Mutating a minibinder against a cyanobacterial DUF262 protein

The binder covers a patch of loops and adjoining helical turns on a DUF262 domain-containing protein from Cyanophyceae. This surface mixes hydrophobic side chains with exposed backbone, a lysine and an aspartate. All structures and binding effects described here are computed, and none has been measured in a laboratory.

The target sequence, possibly one domain of the protein, is: MMMIDVEAEIREQRKLVDYRTVEYSLEQLKQRLNQEPTITWDKKRQSKFIESLLLGIPIQPITAINNDDNLEIIDGKQRVFTVLEFINNKLILQNLEVLKKLNGFNFSDLVPSRKNELLKTNLRVIEISPQSDMSFWR

The 80-residue starting binder is: SKEFEEFVKHLLSRMEERLKEFKKKVDDEAKEKKLEKLIAEFKELVKKYGEKGPEGLKEHEDEFFKAFLKFSEAWEAAWQ

This is the structural model for those sequences.
Amino acid sequence: MMMIDVEAEIREQRKLVDYRTVEYSLEQLKQRLNQEPTITWDKKRQSKFIESLLLGIPIQPITAINNDDNLEIIDGKQRVFTVLEFINNKLILQNLEVLKKLNGFNFSDLVPSRKNELLKTNLRVIEISPQSDMSFWR
Amino acid sequence: SKEFEEFVKHLLSRMEERLKEFKKKVDDEAKEKKLEKLIAEFKELVKKYGEKGPEGLKEHEDEFFKAFLKFSEAWEAAWQ
């Protein structure tokens, strides 16, 4: 009787958790975000992140709320905002230690094939429904 | 190689576009002339090493990356 109550409570509380995992290209993400960037990383840290992306190192999942065609990022902001700033030509790469020849480059300085490849890079996004109880996601 | 020659032309085009952007927003003749001089230096490298074809450019690729970086640093400093 007590064990049945615990299992029923688990099942009922699970109904309040509403999310899905979606992969977005950087191009798709650029189109879905209306959130104004708030950058807290310095340019050296931003540059090292872009270097990792260019090297094909996997990016940790992003957590976002999906509000009818708009994504609001709640975890992973600096990573996403850094990429968006770079593809919008607002970041010139500096202090790169591996891809040293790219120091001084912005996004538009890359050849077209590299730009297209970067825009098609996928990010894994944990997409939270607005119907989800937000206390579970903090 | 032929691909590197195209890349060098691409970099030169990018330097010209950055200078154009600067001229539209900042009226500072001294800074403009500094950027123009750095672009001229890049052009001289293209002329000097390109006379023997694309292989000459590739053989000296480090000089092109260094010249572009020098321009990019000056371009950023110009906005300061």

The binder uses its first and third helices. Its Phe7, Leu11, Phe65 and Phe68 gather around the target's Phe105, while its His10, Arg14 and Arg18 engage the target's Asp109. Each mutant is built from the best design so far, called the template, and compared with it.

The first mutant has glutamine in place of Glu32 and histidine in place of Tyr49, and its predicted affinity rises. Both positions lie on the second helix and make no steady target contact before or after, so the contacts do not explain the gain. This mutant becomes the template.

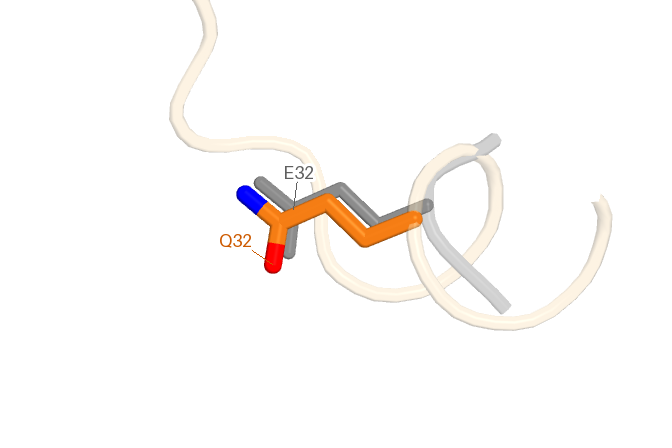
Glutamine in place of Glu32, with the old side chain gray and the new one orange; target residues, blue in the close-ups, are too distant to be drawn here. Here and below, any dashes link polar atoms that lie close in one sampled model; the discussion ignores those that don't recur across predictions.

With tyrosine in place of Phe7, leucine in place of Phe65 and valine in place of Phe68, the modelled interaction gets much weaker. All three phenylalanines lie against the target's Phe105, and the mutant has no reliable placement on the target. Shrinking two rings and adding a hydroxyl to the third probably disrupts this hydrophobic cluster.

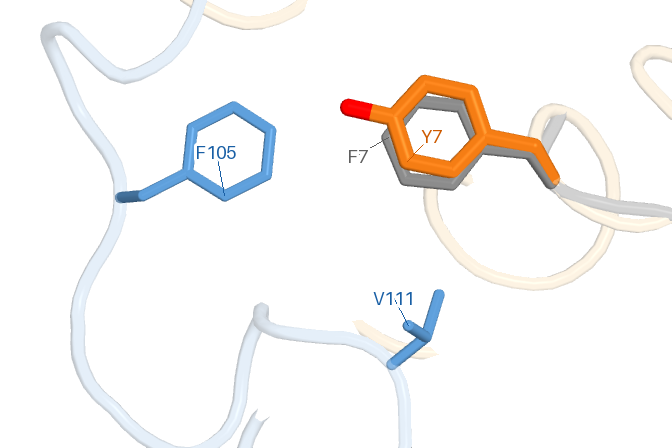
Tyrosine in place of Phe7, overlaid on the template's pose beside target Phe105 and Val111.

Leucine in place of Lys9, together with methionine in place of Glu76, ranks lower. Position 9 makes no steady target contact, and methionine rests on the target's Ile92 as glutamate does. The hydrogen bond to the backbone of target Ser108 passes from the binder's Arg14 to its His10, but this does not clearly explain the decline. The template stays.

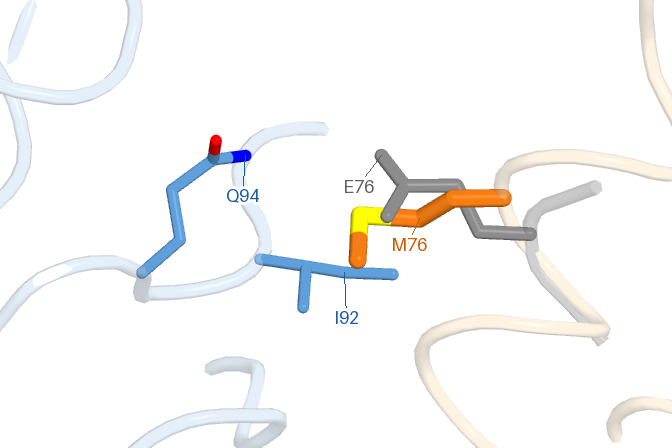
Methionine in place of Glu76, near target Ile92 and Gln94.

Predicted affinity falls steeply with valine in place of Phe68 and methionine in place of Glu76. The binding geometry becomes uncertain. Since methionine keeps its contact in the previous mutant, valine is the likelier cause: it is probably too short to replace a ring lying across the target's Phe105 and Asp109.

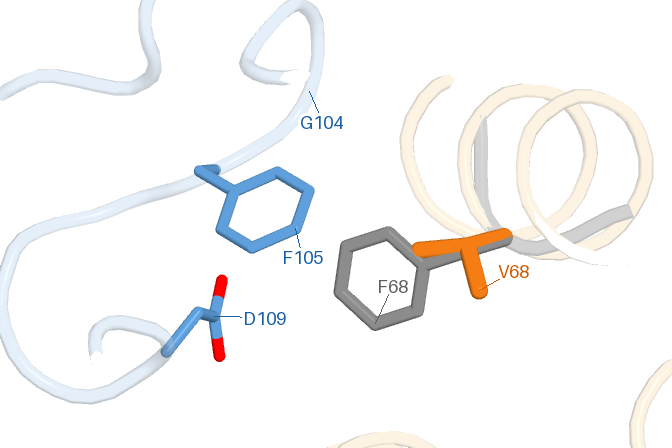
Valine in place of Phe68, overlaid on the template's pose near target Gly104, Phe105 and Asp109.

A mutant with leucine in place of Phe68 and tyrosine in place of Leu69 is expected to be a far weaker binder. No dependable pose emerges. Leucine is hydrophobic but lacks the flat face of phenylalanine, and tyrosine may be too bulky where Leu69 meets the target's Asn103.

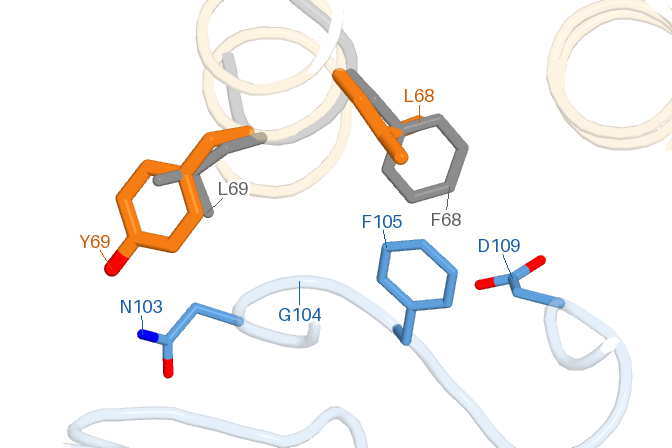
Leucine in place of Phe68 and tyrosine in place of Leu69, overlaid on the template's pose by target Asn103, Gly104, Phe105 and Asp109.

Putting glutamine in place of both His10 and Glu61 greatly reduces predicted binding. In the template, His10 hydrogen-bonds to the backbone of target Asp109 and touches that residue and Val111, while Glu61 forms a salt bridge with target Lys101. Glutamine offers neither the ring nor the charge, which may be why the mutant cannot be placed with confidence.

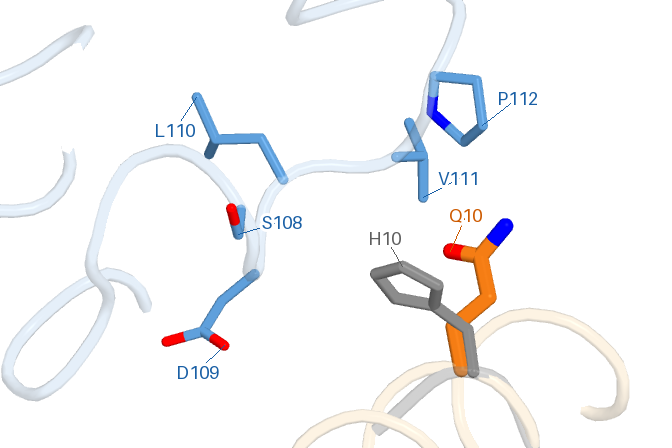
Glutamine in place of His10, overlaid on the template's pose along target Ser108 to Pro112.

The design ranks far lower with leucine in place of both Phe7 and Arg18. Phe7 normally covers the target's Phe105 and Val111, and Arg18 pairs with its Asp109 while hydrogen-bonding to the backbone of its Gly104. Leucine can make neither polar interaction, and the model settles on no convincing pose.

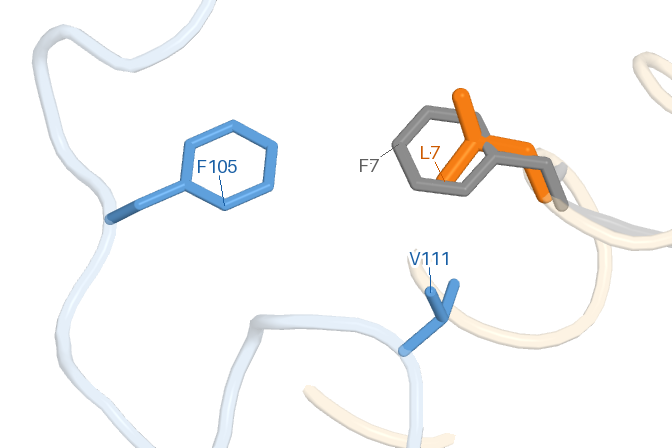
Leucine in place of Phe7, overlaid on the template's pose beside target Phe105 and Val111.

With serine in place of Asp62 and tryptophan in place of Phe68, predicted affinity falls sharply. The pose is again unresolved. Asp62 only grazes the target's Lys101, so suspicion rests mainly on tryptophan, whose double ring may fit poorly beside the target's Phe105.

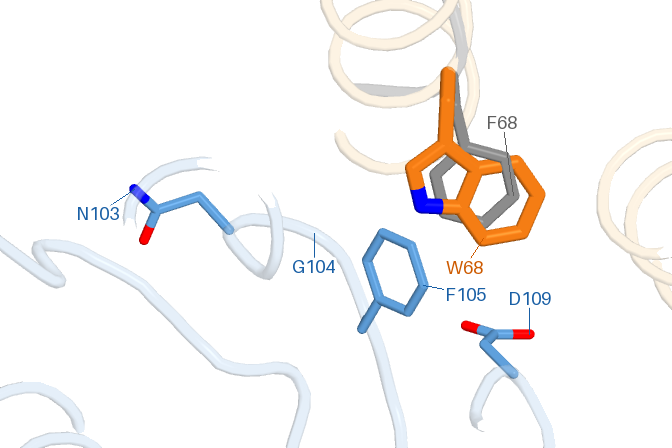
Tryptophan in place of Phe68, overlaid on the template's pose near target Asn103, Gly104, Phe105 and Asp109.

Lysine in place of Arg18 and tyrosine in place of Phe68 make the modelled interaction much weaker. The binder adopts a different pose. Lysine keeps the salt bridge to target Asp109 but loses the hydrogen bond to Gly104. Tyrosine leaves the target's Phe105 and Asp109 to touch its Ile92 and bond to the Gly104 backbone. Even chemically similar replacements can rearrange an interface.

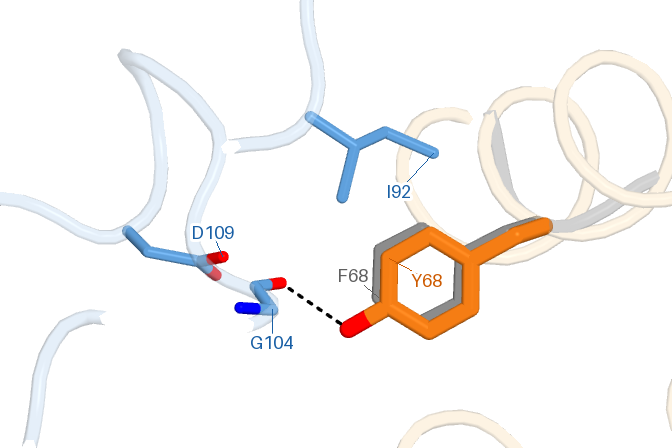
Tyrosine in place of Phe68 near target Ile92, Gly104 and Asp109, with the old binder laid onto the new pose.

Combining alanine in place of Arg14, valine in place of Phe65 and aspartate in place of Glu76 gives a far lower ranking. The mutant finds no trustworthy pose. Alanine cannot reproduce arginine's salt bridge to target Asp109 or its hydrogen bond to the Ser108 backbone. The other shortened side chains may also fall short of the target's Lys101, Phe105 and Ile92.

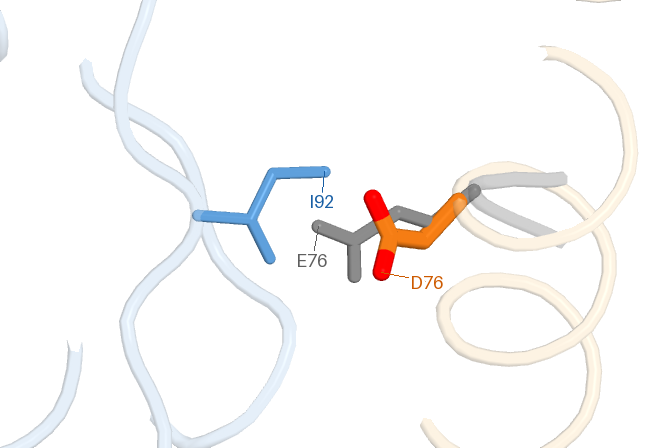
Aspartate in place of Glu76, overlaid on the template's pose next to target Ile92.

With leucine in place of Lys9, glutamate in place of Trp75 and methionine in place of Glu76, the modelled interaction gets stronger. Leu9 has no steady target contact, Met76 lies on the target's Ile92, and Glu75 only brushes Ile92 where tryptophan pressed against it. The binder's Phe65 also loses touch with target Phe105. The same leucine and methionine ranked lower without Glu75, so glutamate makes the difference in this background, although the contacts do not show why. All three mutations enter the template.

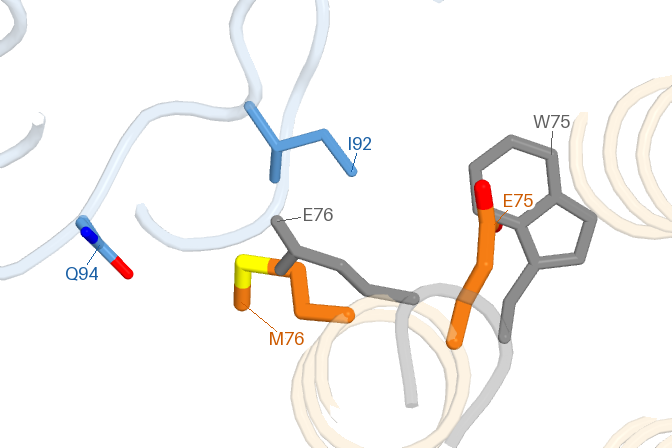
Glutamate in place of Trp75 and methionine in place of Glu76, near target Ile92 and Gln94.

Predicted binding is greatly reduced by threonine in place of Arg14 and glycine in place of Glu61. These remove the charges that pair with the target's Asp109 and Lys101, and no credible pose remains. Glycine may also loosen the binder's third helix.

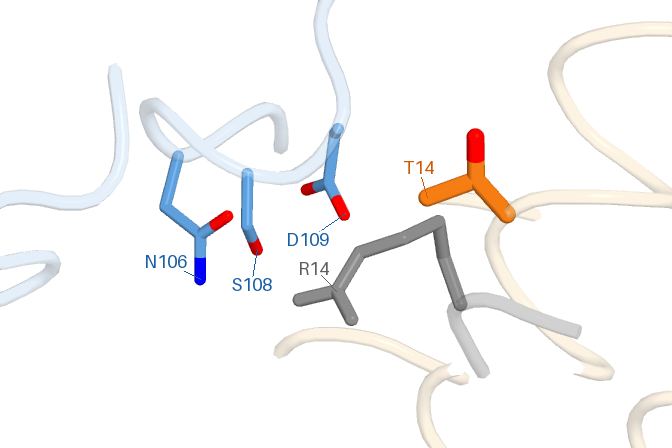
Threonine in place of Arg14, near target Asn106, Ser108 and Asp109.

Histidine in place of Arg14, with glutamine in place of Leu69, is expected to give a much weaker binder. Gln69 still meets the target's Asn103, and His14 retains both the packing on target Ser108 and Asp109 and the backbone hydrogen bond. The salt bridge to Asp109 disappears, suggesting that position 14 needs a positive charge, though glutamine may share the blame.

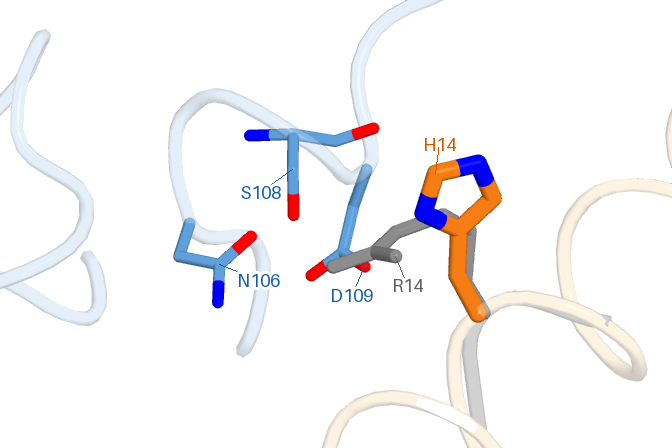
Histidine in place of Arg14, near target Asn106, Ser108 and Asp109.

A mutant with valine in place of His10, isoleucine in place of Phe68 and tyrosine in place of Leu69 ranks far lower. Its position on the target is uncertain. Valine's side chain cannot hydrogen-bond to the backbone of target Asp109, and isoleucine probably covers the target's Phe105 less well than a ring does.

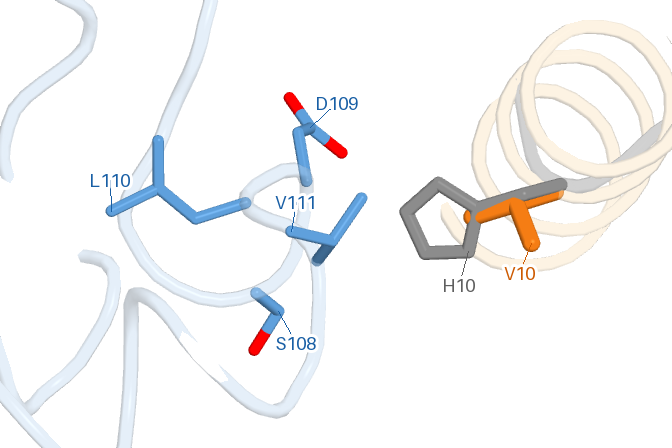
Valine in place of His10, overlaid on the template's pose along target Ser108 to Val111.

With leucine in place of Phe7, lysine in place of Arg18 and alanine in place of Glu61, predicted affinity falls a long way. Leu7 loses the target's Phe105 and scarcely reaches Val111. Lys18 holds target Asp109 but lets go of Gly104, and Ala61 gives up the salt bridge to target Lys101. Any of these losses could contribute.

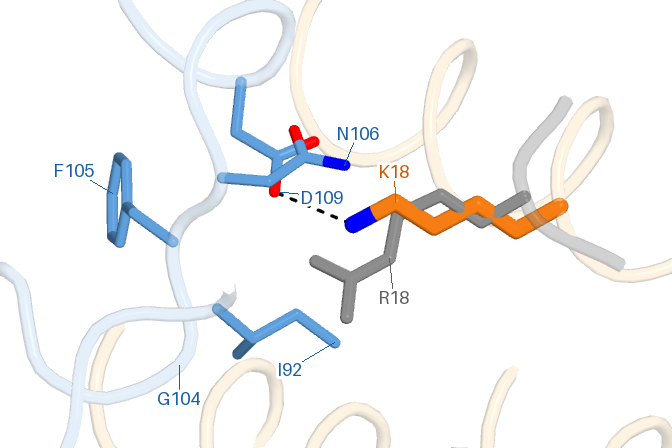
Lysine in place of Arg18, among target Ile92, Gly104, Phe105, Asn106 and Asp109.

The modelled interaction gets far weaker with tryptophan in place of Phe68 and alanine in place of Ser72. Tryptophan lies on the target's Gly104 and Phe105 and bonds to its Asn103 backbone, but leaves Asp109. Alanine still touches Gly104, without serine's hydrogen bond. Elsewhere, the binder's Arg14 and Glu75 gain contacts with Ser108 and Ile92, while its Phe7 parts from Val111 and its Glu61 from Lys101. The larger ring may be disturbing the wider fit.

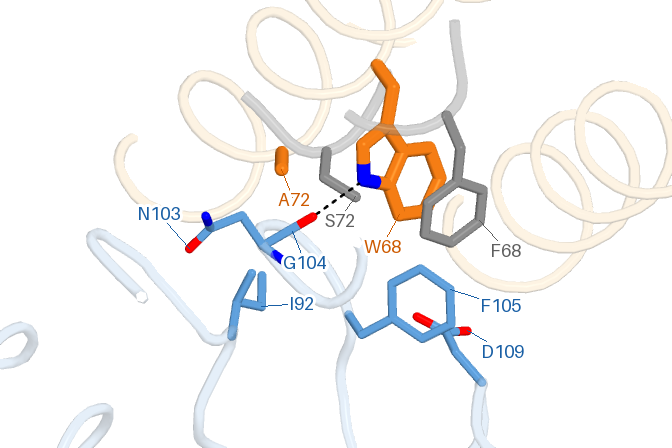
Tryptophan in place of Phe68 and alanine in place of Ser72, near target Ile92, Asn103, Gly104, Phe105 and Asp109.

Tyrosine in place of Phe7, lysine in place of Arg18 and methionine in place of Glu61 greatly reduce predicted binding. The pose shifts, and Tyr7 lies along target Asp109 to Pro112, hydrogen-bonding to the backbone. The binder's Glu3 reaches Pro112, and its His10 replaces Arg14 in bonding to Ser108, leaving the Asp109 backbone. However, Tyr7 and Leu11 are off the target's Phe105, Lys18 keeps only its bond to Gly104, and Met61 has no steady partner. The new contacts apparently cannot offset the lost aromatic packing and salt bridges.

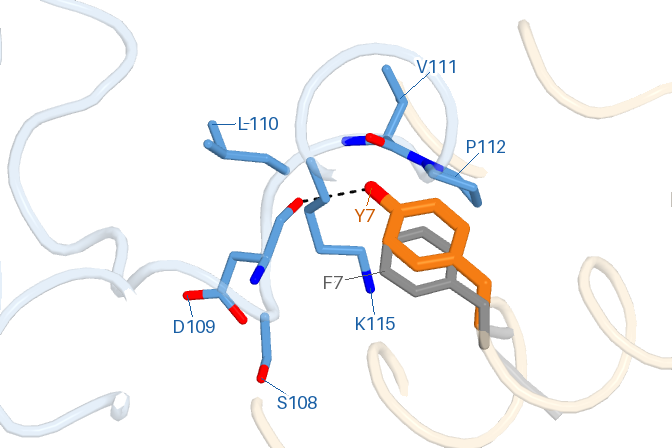
Tyrosine in place of Phe7 near target Ser108 to Pro112 and Lys115, with the old binder laid onto the new pose.

The best design is therefore the template carrying Leu9, Gln32, His49, Glu75 and Met76. It ranks far higher than the starting binder and has a confidently predicted interface.

Its sequence is: SKEFEEFVLHLLSRMEERLKEFKKKVDDEAKQKKLEKLIAEFKELVKKHGEKGPEGLKEHEDEFFKAFLKFSEAEMAAWQ

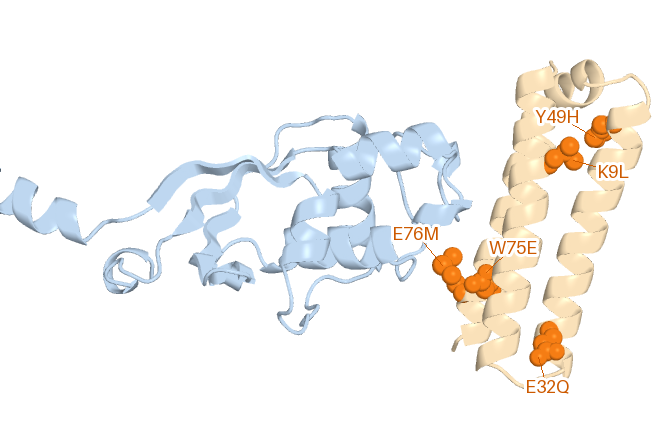
The final complex, with the target pale blue, the binder pale orange and side chains that differ from the start as orange spheres.

The predictions favor a hydrophobic cover for the target's Phe105, made from the binder's Phe7, Leu11 and Phe68. Every mutant with a smaller, larger or more polar side chain at position 68 ranks far lower. Around this center they favor arginines at binder positions 14 and 18 to pair with target Asp109 and bond to nearby backbone, and glutamate at 61 to pair with target Lys101. His10 and Ser72 supply backbone hydrogen bonds, while Phe65 and Leu69 rest on the target's Lys101 and Asn103. Since mutations always come in groups, these individual preferences are inferences.

The predicted gains come from the periphery, including the edge by target Ile92, where Met76 fares better beside Glu75 than beside tryptophan. The models argue against reshaping the central aromatic rings, removing the salt-bridging charges, or substituting lysine for Arg18, which never keeps both of arginine's polar interactions.